Editing a nanobody against the molybdopterin converting factor small subunit

The target, molybdopterin converting factor small subunit from Marinicella (possibly one domain of it): MKITIEFYGKLKAEFSEHPIEWQSDAVTVNDIYHQLCKQHQKQPNTQVIKPIINDSFCDWQQVVNDGDVIGFFPPASGG

The starting binder, a nanobody: QVQLQESGGGLVQAGGSLRLSCAASGSISGIDALGWYRQAPGKQRELVAVILGRAIDYADSVKGRFTISRDNAKNTVYLQMDSLRPEDTAVYYCNAQILSPDAEAYWGQGTQVTVSS

Predicted complex (target, then binder):
């Protein structure tokens, strides 16, 4: 399947400033995120990062379909 | 630069309701995410509710009881808190995020919410 990946905020600098076209046989948003972390040599942070699918926040177990747009949102840290 | 001002906090009995307001003193046209966070004594600040575009999310502990909304004409974000519990006692902070690579965030001063049993 072919999907689009968007990273928000500080994740743009860690992964990509622009949307990524991603081709994978992965099943869930969690699987996609771990593939991206492995490719970019980053530790996964699913307890902090919030995933988005097609303009809606979702669970990490959300099933991904061809043409979906997956986003990763980092909440603000206390200052 | 955006300045945020919270209001609406106070003391309320368990089961009661409060509506928090967060007025922005500058333009929010460049703000990507608006949210409410809270910090109880001795605990870390946690996300309570967030709006990112049309997407809205809540902490599991408040789902079904709290509602975030925004009024763009008034540059204001709200948190309607219903069915309040003593564990909701915290300082509540408004937050605005610009989701650029430089990741700018703006915080209000906080408003105290105290829920008595």
């Amino acid at each position: 399947m072919k999907i689009t990946i968007e990273f928000y905020g500080k994740l743009k600098a860690e992964f990509s400033e622009h949307p990524i076209e991603w081709q994978s046989d992965a099943v869930t948003v969690n699987d996609i995120y771990h593939q991206l972390c492995k490719q970019h040599q980053k530790q996964p942070n699913t307890q902090v990062i919030k995933p988005i699918i097609n303009d809606s926040f979702c669970d990490w177990q959300q099933v991904v379909n061809d043409g979906d747009v997956i986003g990763f949102f980092p909440p603000a840290s206390g200052g | 630069q955006v300045q945020l001002q919270e209001s609406g906090g106070g003391l309320v009995q368990a089961g009661g309701s409060l509506r928090l307001s967060c007025a922005a003193s500058g333009s929010i046209s460049g703000i990507d995410a608006l949210g409410w966070y809270r910090q109880a004594p001795g605990k870390q600040r946690e996300l309570v509710a967030v709006i990112l575009g049309r997407a809205i999310d809540y902490a599991d502990s408040v789902k079904g009881r709290f509602t975030i909304s925004r009024d763009n004409a008034k540059n204001t974000v709200y948190l309607q808190m219903d069915s309040l519990r003593p564990e909701d006692t915290a300082v509540y902070y408004c937050n605005a995020q610009i989701l650029s690579p430089d990741a700018e965030a703006y915080w209000g001063q906080g408003t105290q919410v105290t829920v008595s049993s």

The site centered on the target's Tyr8, Phe57 and Phe73, flanked by Gly9, Lys10, Lys12, Lys50, Asp55 and a tail running from Pro74 to Gly79. The binder's CDR2 lay against the aromatic rings, its CDR3 reached toward Gly9, and its framework met the tail.

All structures and outcomes here were predicted by a model, and none was checked by experiment. Nanobody numbering is sequential along the chain. Every edit was to the binder, and each mutant was compared with the baseline, the best design up to that point.

1. The first mutant combined Ile56 to Phe in CDR2 with Gln97 to Val and Leu99 to Phe in CDR3. Ile56 had grazed the target's Phe57, while Gln97 lay on Phe73 and Ala76 and hydrogen-bonded to the Pro74 backbone. Leu99 sat against the target's Tyr8, Gly9 and Phe73, with a backbone hydrogen bond to Gly9. The combination was predicted to be severely damaging. No reliable pose emerged, perhaps because two well-connected residues changed shape at once.

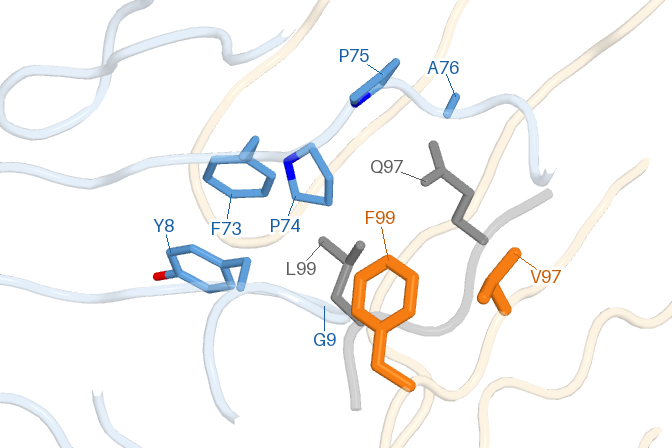
Leu99 to Phe and Gln97 to Val near the target's Tyr8, Phe73 and Ala76, with old side chains gray, new ones orange and target residues blue. Here and below, any dashes link polar atoms that lie close in one sampled model; the discussion ignores those that don't recur across predictions.

2. Next came Ile56 to Glu, Asn95 to Ser and Leu99 to Ile. The first two positions only brushed the target's Phe57 and Ala76, respectively, whereas Leu99 bridged Tyr8 and Phe73. This mutant came out behind in the prediction. Glu56 and Ser95 stayed marginal, but Ile99 touched the target's Lys12 in place of all leucine's contacts. Isoleucine branches closer to the backbone and may have fitted poorly.

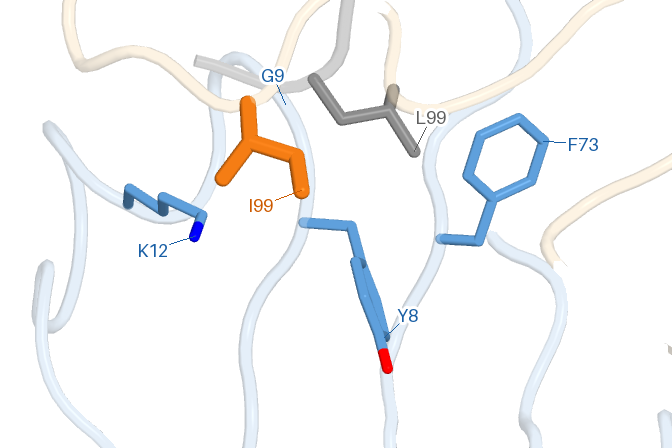
Leu99 to Ile, with the target's Tyr8, Gly9, Lys12 and Phe73.

3. Leu52 to Phe in CDR2 was paired with Ala105 to Asp in CDR3. Leu52 had rested on the target's Tyr8, Phe57 and Phe73, and Ala105 had no stable partner. The pair was computed to be favorable and entered the baseline. Phe52 kept those contacts and added the target's Ile52, while Asp105 met Ala76 and Ser77, hydrogen-bonding to the latter's backbone. The binder's Trp107 also bonded to that backbone, although Tyr37, Arg45 and Leu47 lost contacts with the tail. Fuller aromatic packing, the new polar bonds or both could have helped.

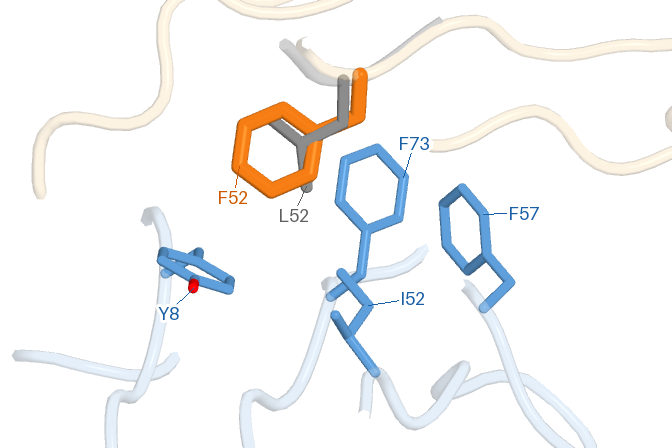
Leu52 to Phe, with the target's Tyr8, Ile52, Phe57 and Phe73.

4. Val50 to Tyr, Phe52 to Trp and Leu99 to Arg were made together. All three old side chains touched the target's Phe73, and Val50 and Phe52 also shared Phe57. By the model, this mutant was far less likely to bind. It had no dependable pose, plausibly because larger rings and a charge crowded a hydrophobic patch.

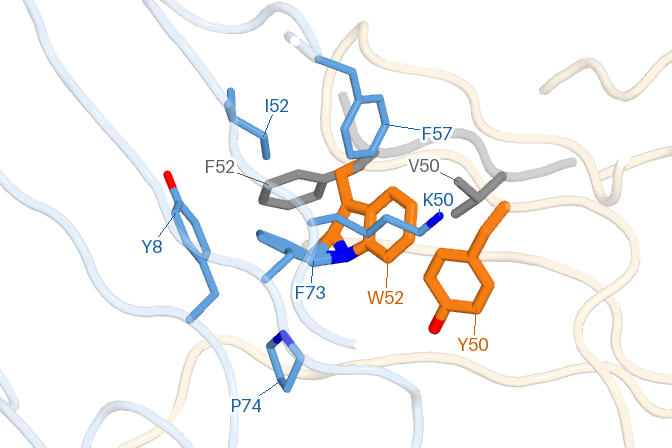
Phe52 to Trp and Val50 to Tyr, with the target's Tyr8, Ile52, Phe57 and Phe73.

5. Ala103 to Gly changed a CDR3 residue that by then made no consistent contact. The edit was predicted to be advantageous and was carried forward. Gly103 only skimmed the target's Lys10, while the binder's Pro101 gained contact with Glu17 and Trp107 lost Gly79. These shifts hardly explained the gain, though glycine's flexibility may have let the loop settle.

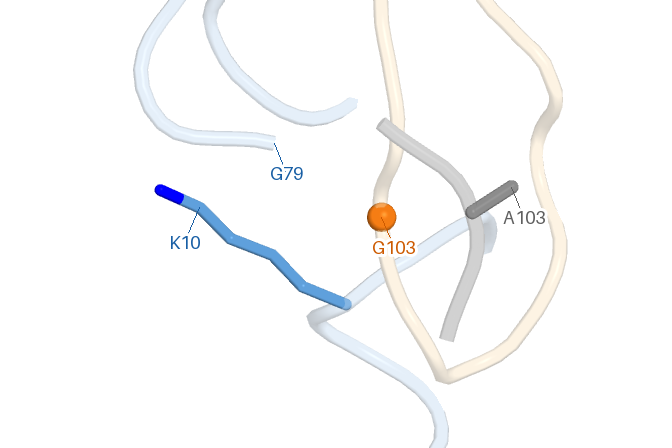
Ala103 to Gly, with the target's Lys10 and Gly79.

6. Gln97 to Phe put a ring where glutamine had lain on the target's Phe73 and Ala76. The model judged it strongly unfavorable, and no trustworthy pose remained. As the only edit, it carried the whole loss, suggesting that this space could not take a broad, rigid side chain.

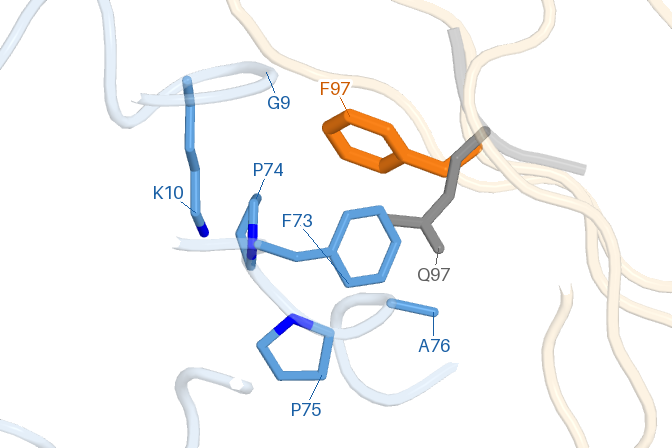
Gln97 to Phe, with the target's Phe73, Pro74, Pro75 and Ala76.

7. This mutant carried Phe52 to Leu, Ala55 to Arg and Glu104 to Pro. Phe52 had covered the target's aromatic patch and Ile52, Ala55 had touched Ser56 and Phe57, and Glu104 had no regular contact. It was predicted to bind much more weakly. Leu52 lost the target's Ile52, and the binder's Asp105 stopped packing against Ser77, but Arg55 added Ile52, Asp55 and a hydrogen bond to the Asn54 backbone. The contacts did not explain so large a drop; Pro104, still without a partner, may have strained CDR3.

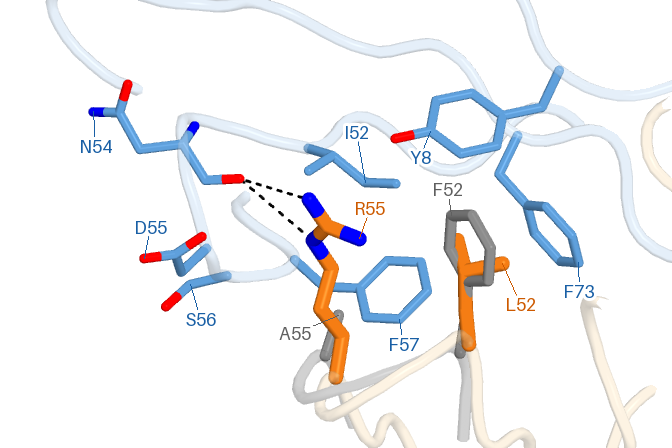
Ala55 to Arg and Phe52 to Leu, with the target's Ile52, Asn54, Asp55 and Phe57.

8. Ala33 to Asp in CDR1 accompanied Phe52 to Val and Ser100 to Gln. Ala33 had touched the target's Phe73, Phe52 the aromatic patch, and Ser100, faintly, Gly9 and Lys10. The set was computed to be unfavorable. Val52 kept the same partners, Gln100 had none, and Asp33 hydrogen-bonded to the target's Gly9 backbone. The pose shifted: the framework regained some tail contacts, but Gln97 lost the target's Phe73, and Leu99 lost Tyr8 and its Gly9 bond. Asp33 may have competed with CDR3 for that backbone.

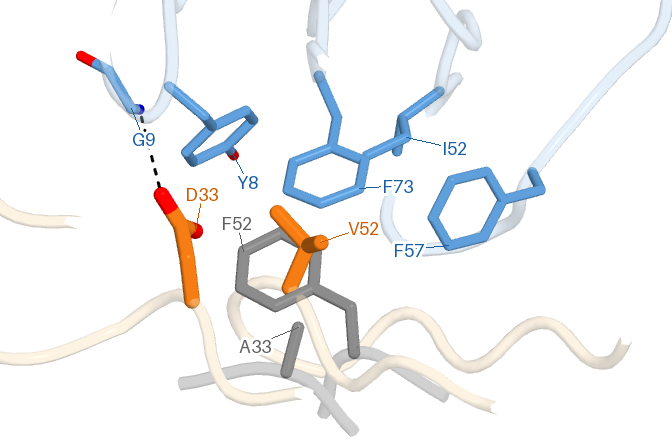
Phe52 to Val and Ala33 to Asp, with the target's Tyr8, Gly9, Phe57 and Phe73.

9. Leu99 to Ile was tried with Asp102 to Ser. Leu99 contacted the target's Tyr8, Gly9, Phe73 and Pro74, while Asp102 had no lasting partner. This mutant fell far behind in the prediction and could not be placed with confidence. Given mutant 2, isoleucine was the likelier cause, although neither mutant tested it alone.

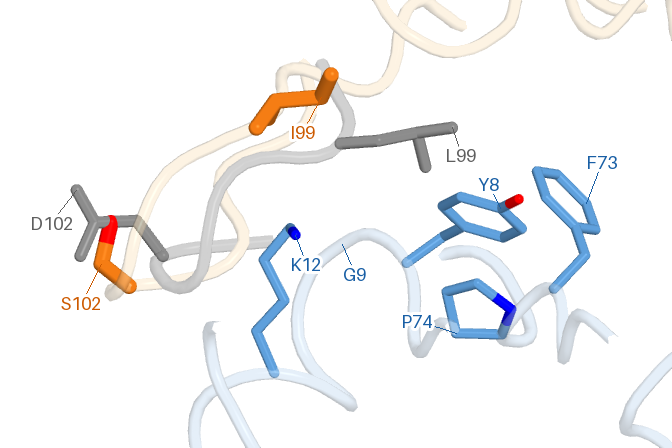
Leu99 to Ile and Asp102 to Ser, with the target's Tyr8, Gly9, Phe73 and Pro74.

10. Ala55 to Lys lengthened a CDR2 side chain that touched the target's Ser56 and Phe57. It was predicted to be tolerated, with essentially no change, and the baseline stayed. Lys55 lay along the target's Ile52, Asp55 and Phe57 but formed no salt bridge. The added packing may only have offset the cost of restraining a flexible chain.

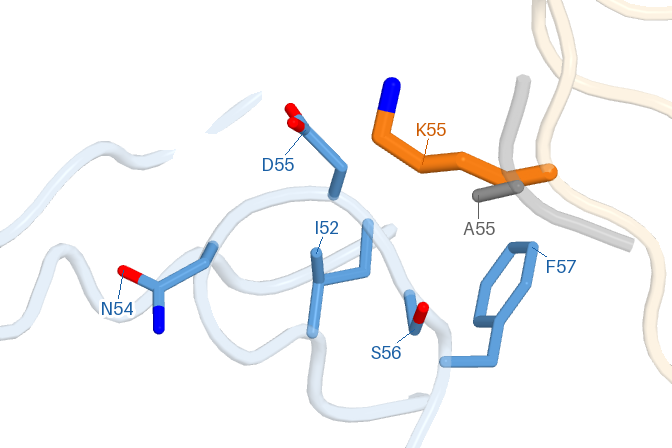
Ala55 to Lys, with the target's Ile52, Asp55, Ser56 and Phe57.

11. Phe52 to Tyr, Leu99 to Phe and Asp105 to His came together. The first two residues had flanked the target's Tyr8 and Phe73, and Asp105 had hydrogen-bonded to the Ser77 backbone. The prediction was heavily unfavorable, with no credible pose. Added bulk or the loss of aspartate could have been responsible, and the edits could not be separated.

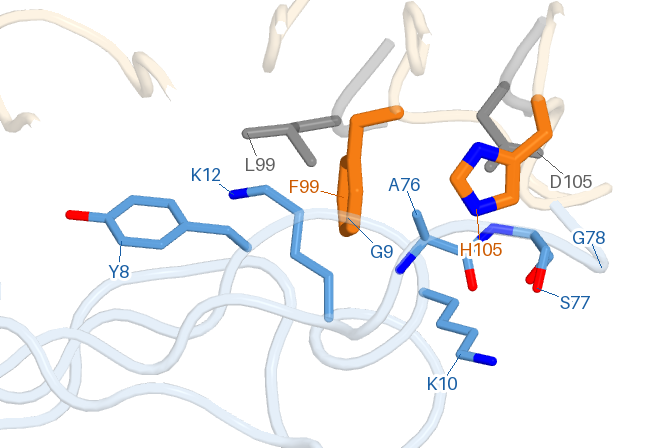
Leu99 to Phe and Asp105 to His, laid onto the baseline's pose, with the target's Tyr8, Gly9, Ala76 and Ser77.

12. Phe52 to Arg stood alone, replacing the ring that met the target's Tyr8, Ile52, Phe57 and Phe73. Binding became far less likely, by the model, which found no convincing pose. Arginine probably paid a high price for bringing a charge among hydrophobic side chains.

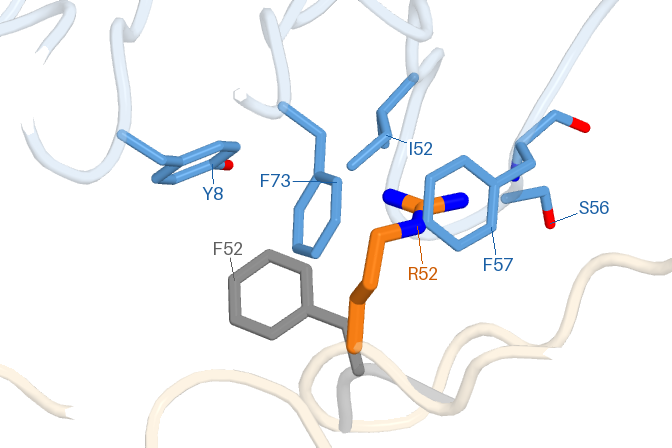
Phe52 to Arg, laid onto the baseline's pose, with the target's Tyr8, Ile52, Phe57 and Phe73.

13. Ala55 to Lys was combined with Gln97 to Met and Ser100 to Thr. The old residues had touched, in turn, the target's Ser56 and Phe57, Phe73 and Ala76, and, lightly, Gly9 and Lys10. This mutant was predicted to bind more tightly and became the baseline. Lys55 sat as in mutant 10, Met97 kept glutamine's partners, and Thr100 formed a backbone-to-backbone hydrogen bond with the target's Lys10. Since lysine alone had been neutral, the gain probably involved methionine's more hydrophobic packing, the new bond or both.

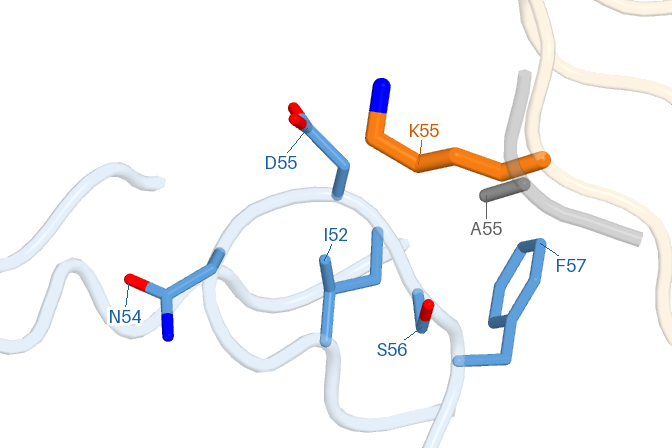
Ala55 to Lys, with the target's Ile52, Asn54, Asp55 and Phe57.

14. Arg54 to Tyr joined Pro101 to Gly and Gly103 to Arg. Arg54 by then had no steady partner, Pro101 rested on the target's Lys12 and Glu17, and Gly103 grazed Lys10. The trio was predicted to be damaging. Tyr54 and Arg103 made no stable contact, and Gly101 merely brushed the target's Gly9 and Lys10. Losing proline's packing and rigidity was a plausible cause, as was undoing the helpful Gly103.

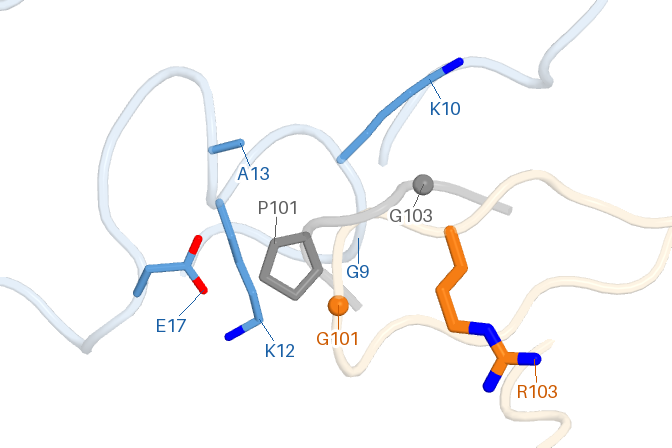
Pro101 to Gly and Gly103 to Arg, with the target's Lys10, Lys12 and Glu17.

15. The edits here were Phe52 to Leu, Lys55 to Arg and Met97 to Lys. Phe52 and Lys55 had shared the target's Ile52 and Phe57, and Met97 had covered Phe73 and Ala76. The mutant came out behind in the prediction. Leu52 again lost the target's Ile52, and Arg55 again bonded to the Asn54 backbone. Lys97 gave up Ala76 for a hydrogen bond to the target's Pro75 backbone, and the binder's Trp107 lost its bond to Ser77. The new polar contacts apparently did not repay those losses.

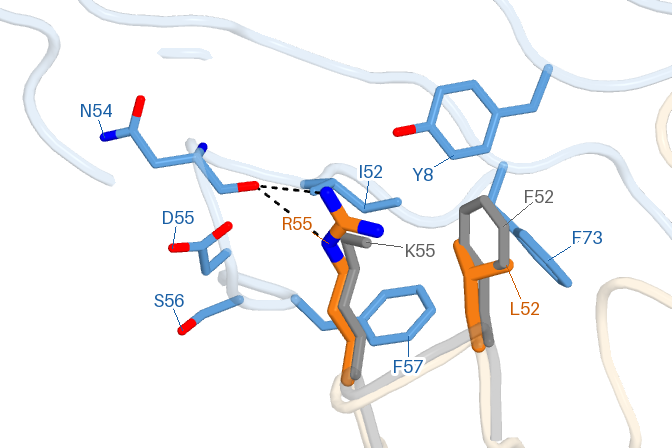
Lys55 to Arg and Phe52 to Leu, with the target's Ile52, Asn54, Asp55 and Phe57.

16. Lys55 to Tyr was paired with Met97 to Ile. Lys55 had run along the target's Ile52, Asp55 and Phe57, and Met97 across Phe73 and Ala76. The pair was computed to be highly unfavorable and yielded no reliable pose. Isoleucine, like valine and phenylalanine before it, may have been too wide for position 97, though the tyrosine could also have contributed.

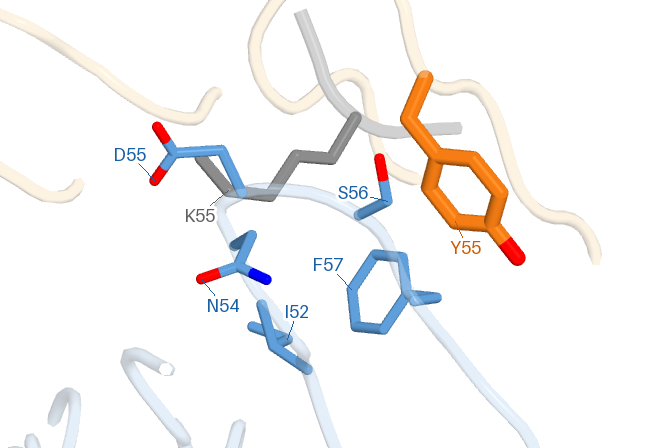
Lys55 to Tyr, with the target's Ile52, Asp55, Ser56 and Phe57.

The best design was mutant 13, which carried Phe52, Lys55, Met97, Thr100, Gly103 and Asp105. It came out far ahead of the start in the prediction, with a confidently modelled interface.

Its sequence: QVQLQESGGGLVQAGGSLRLSCAASGSISGIDALGWYRQAPGKQRELVAVIFGRKIDYADSVKGRFTISRDNAKNTVYLQMDSLRPEDTAVYYCNAMILTPDGEDYWGQGTQVTVSS

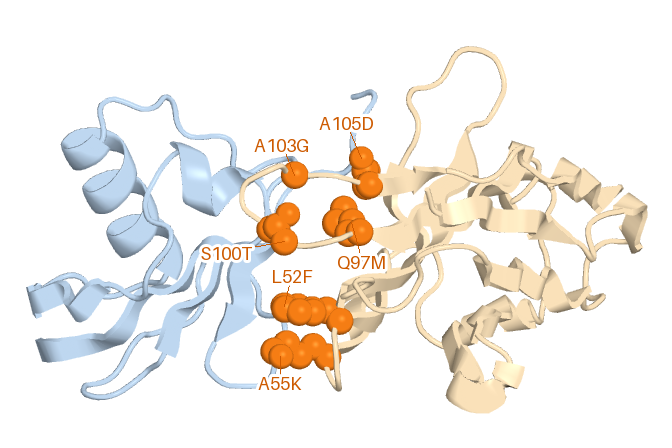
The final complex, with the target pale blue, the binder pale orange and side chains that differ from the start as orange spheres.

Overall, the predictions favored hydrophobic cover for the target's Tyr8, Ile52, Phe57 and Phe73, supplied by the binder's Ala33, Val50, Phe52, Met97 and Leu99. Position 52 did best with phenylalanine, and every replacement of Leu99 came out behind, though always alongside other edits. Position 97 held a pose only with unbranched, flexible side chains, and methionine was in the best design.

Around that core, the favored design bonded the backbones of Leu99 and Thr100 to the target's Gly9 and Lys10, and kept Pro101 and a flexible Gly103 in CDR3. The binder's Asp57 formed a salt bridge with the target's Lys50, and Arg45, Asp105 and Trp107 hydrogen-bonded to the tail around Ser77. Position 55 accepted alanine or lysine. The model argued most clearly against arginine at 52 and phenylalanine at 97, and more tentatively against larger rings at 50 or 52 and branching near the backbone at 97 or 99.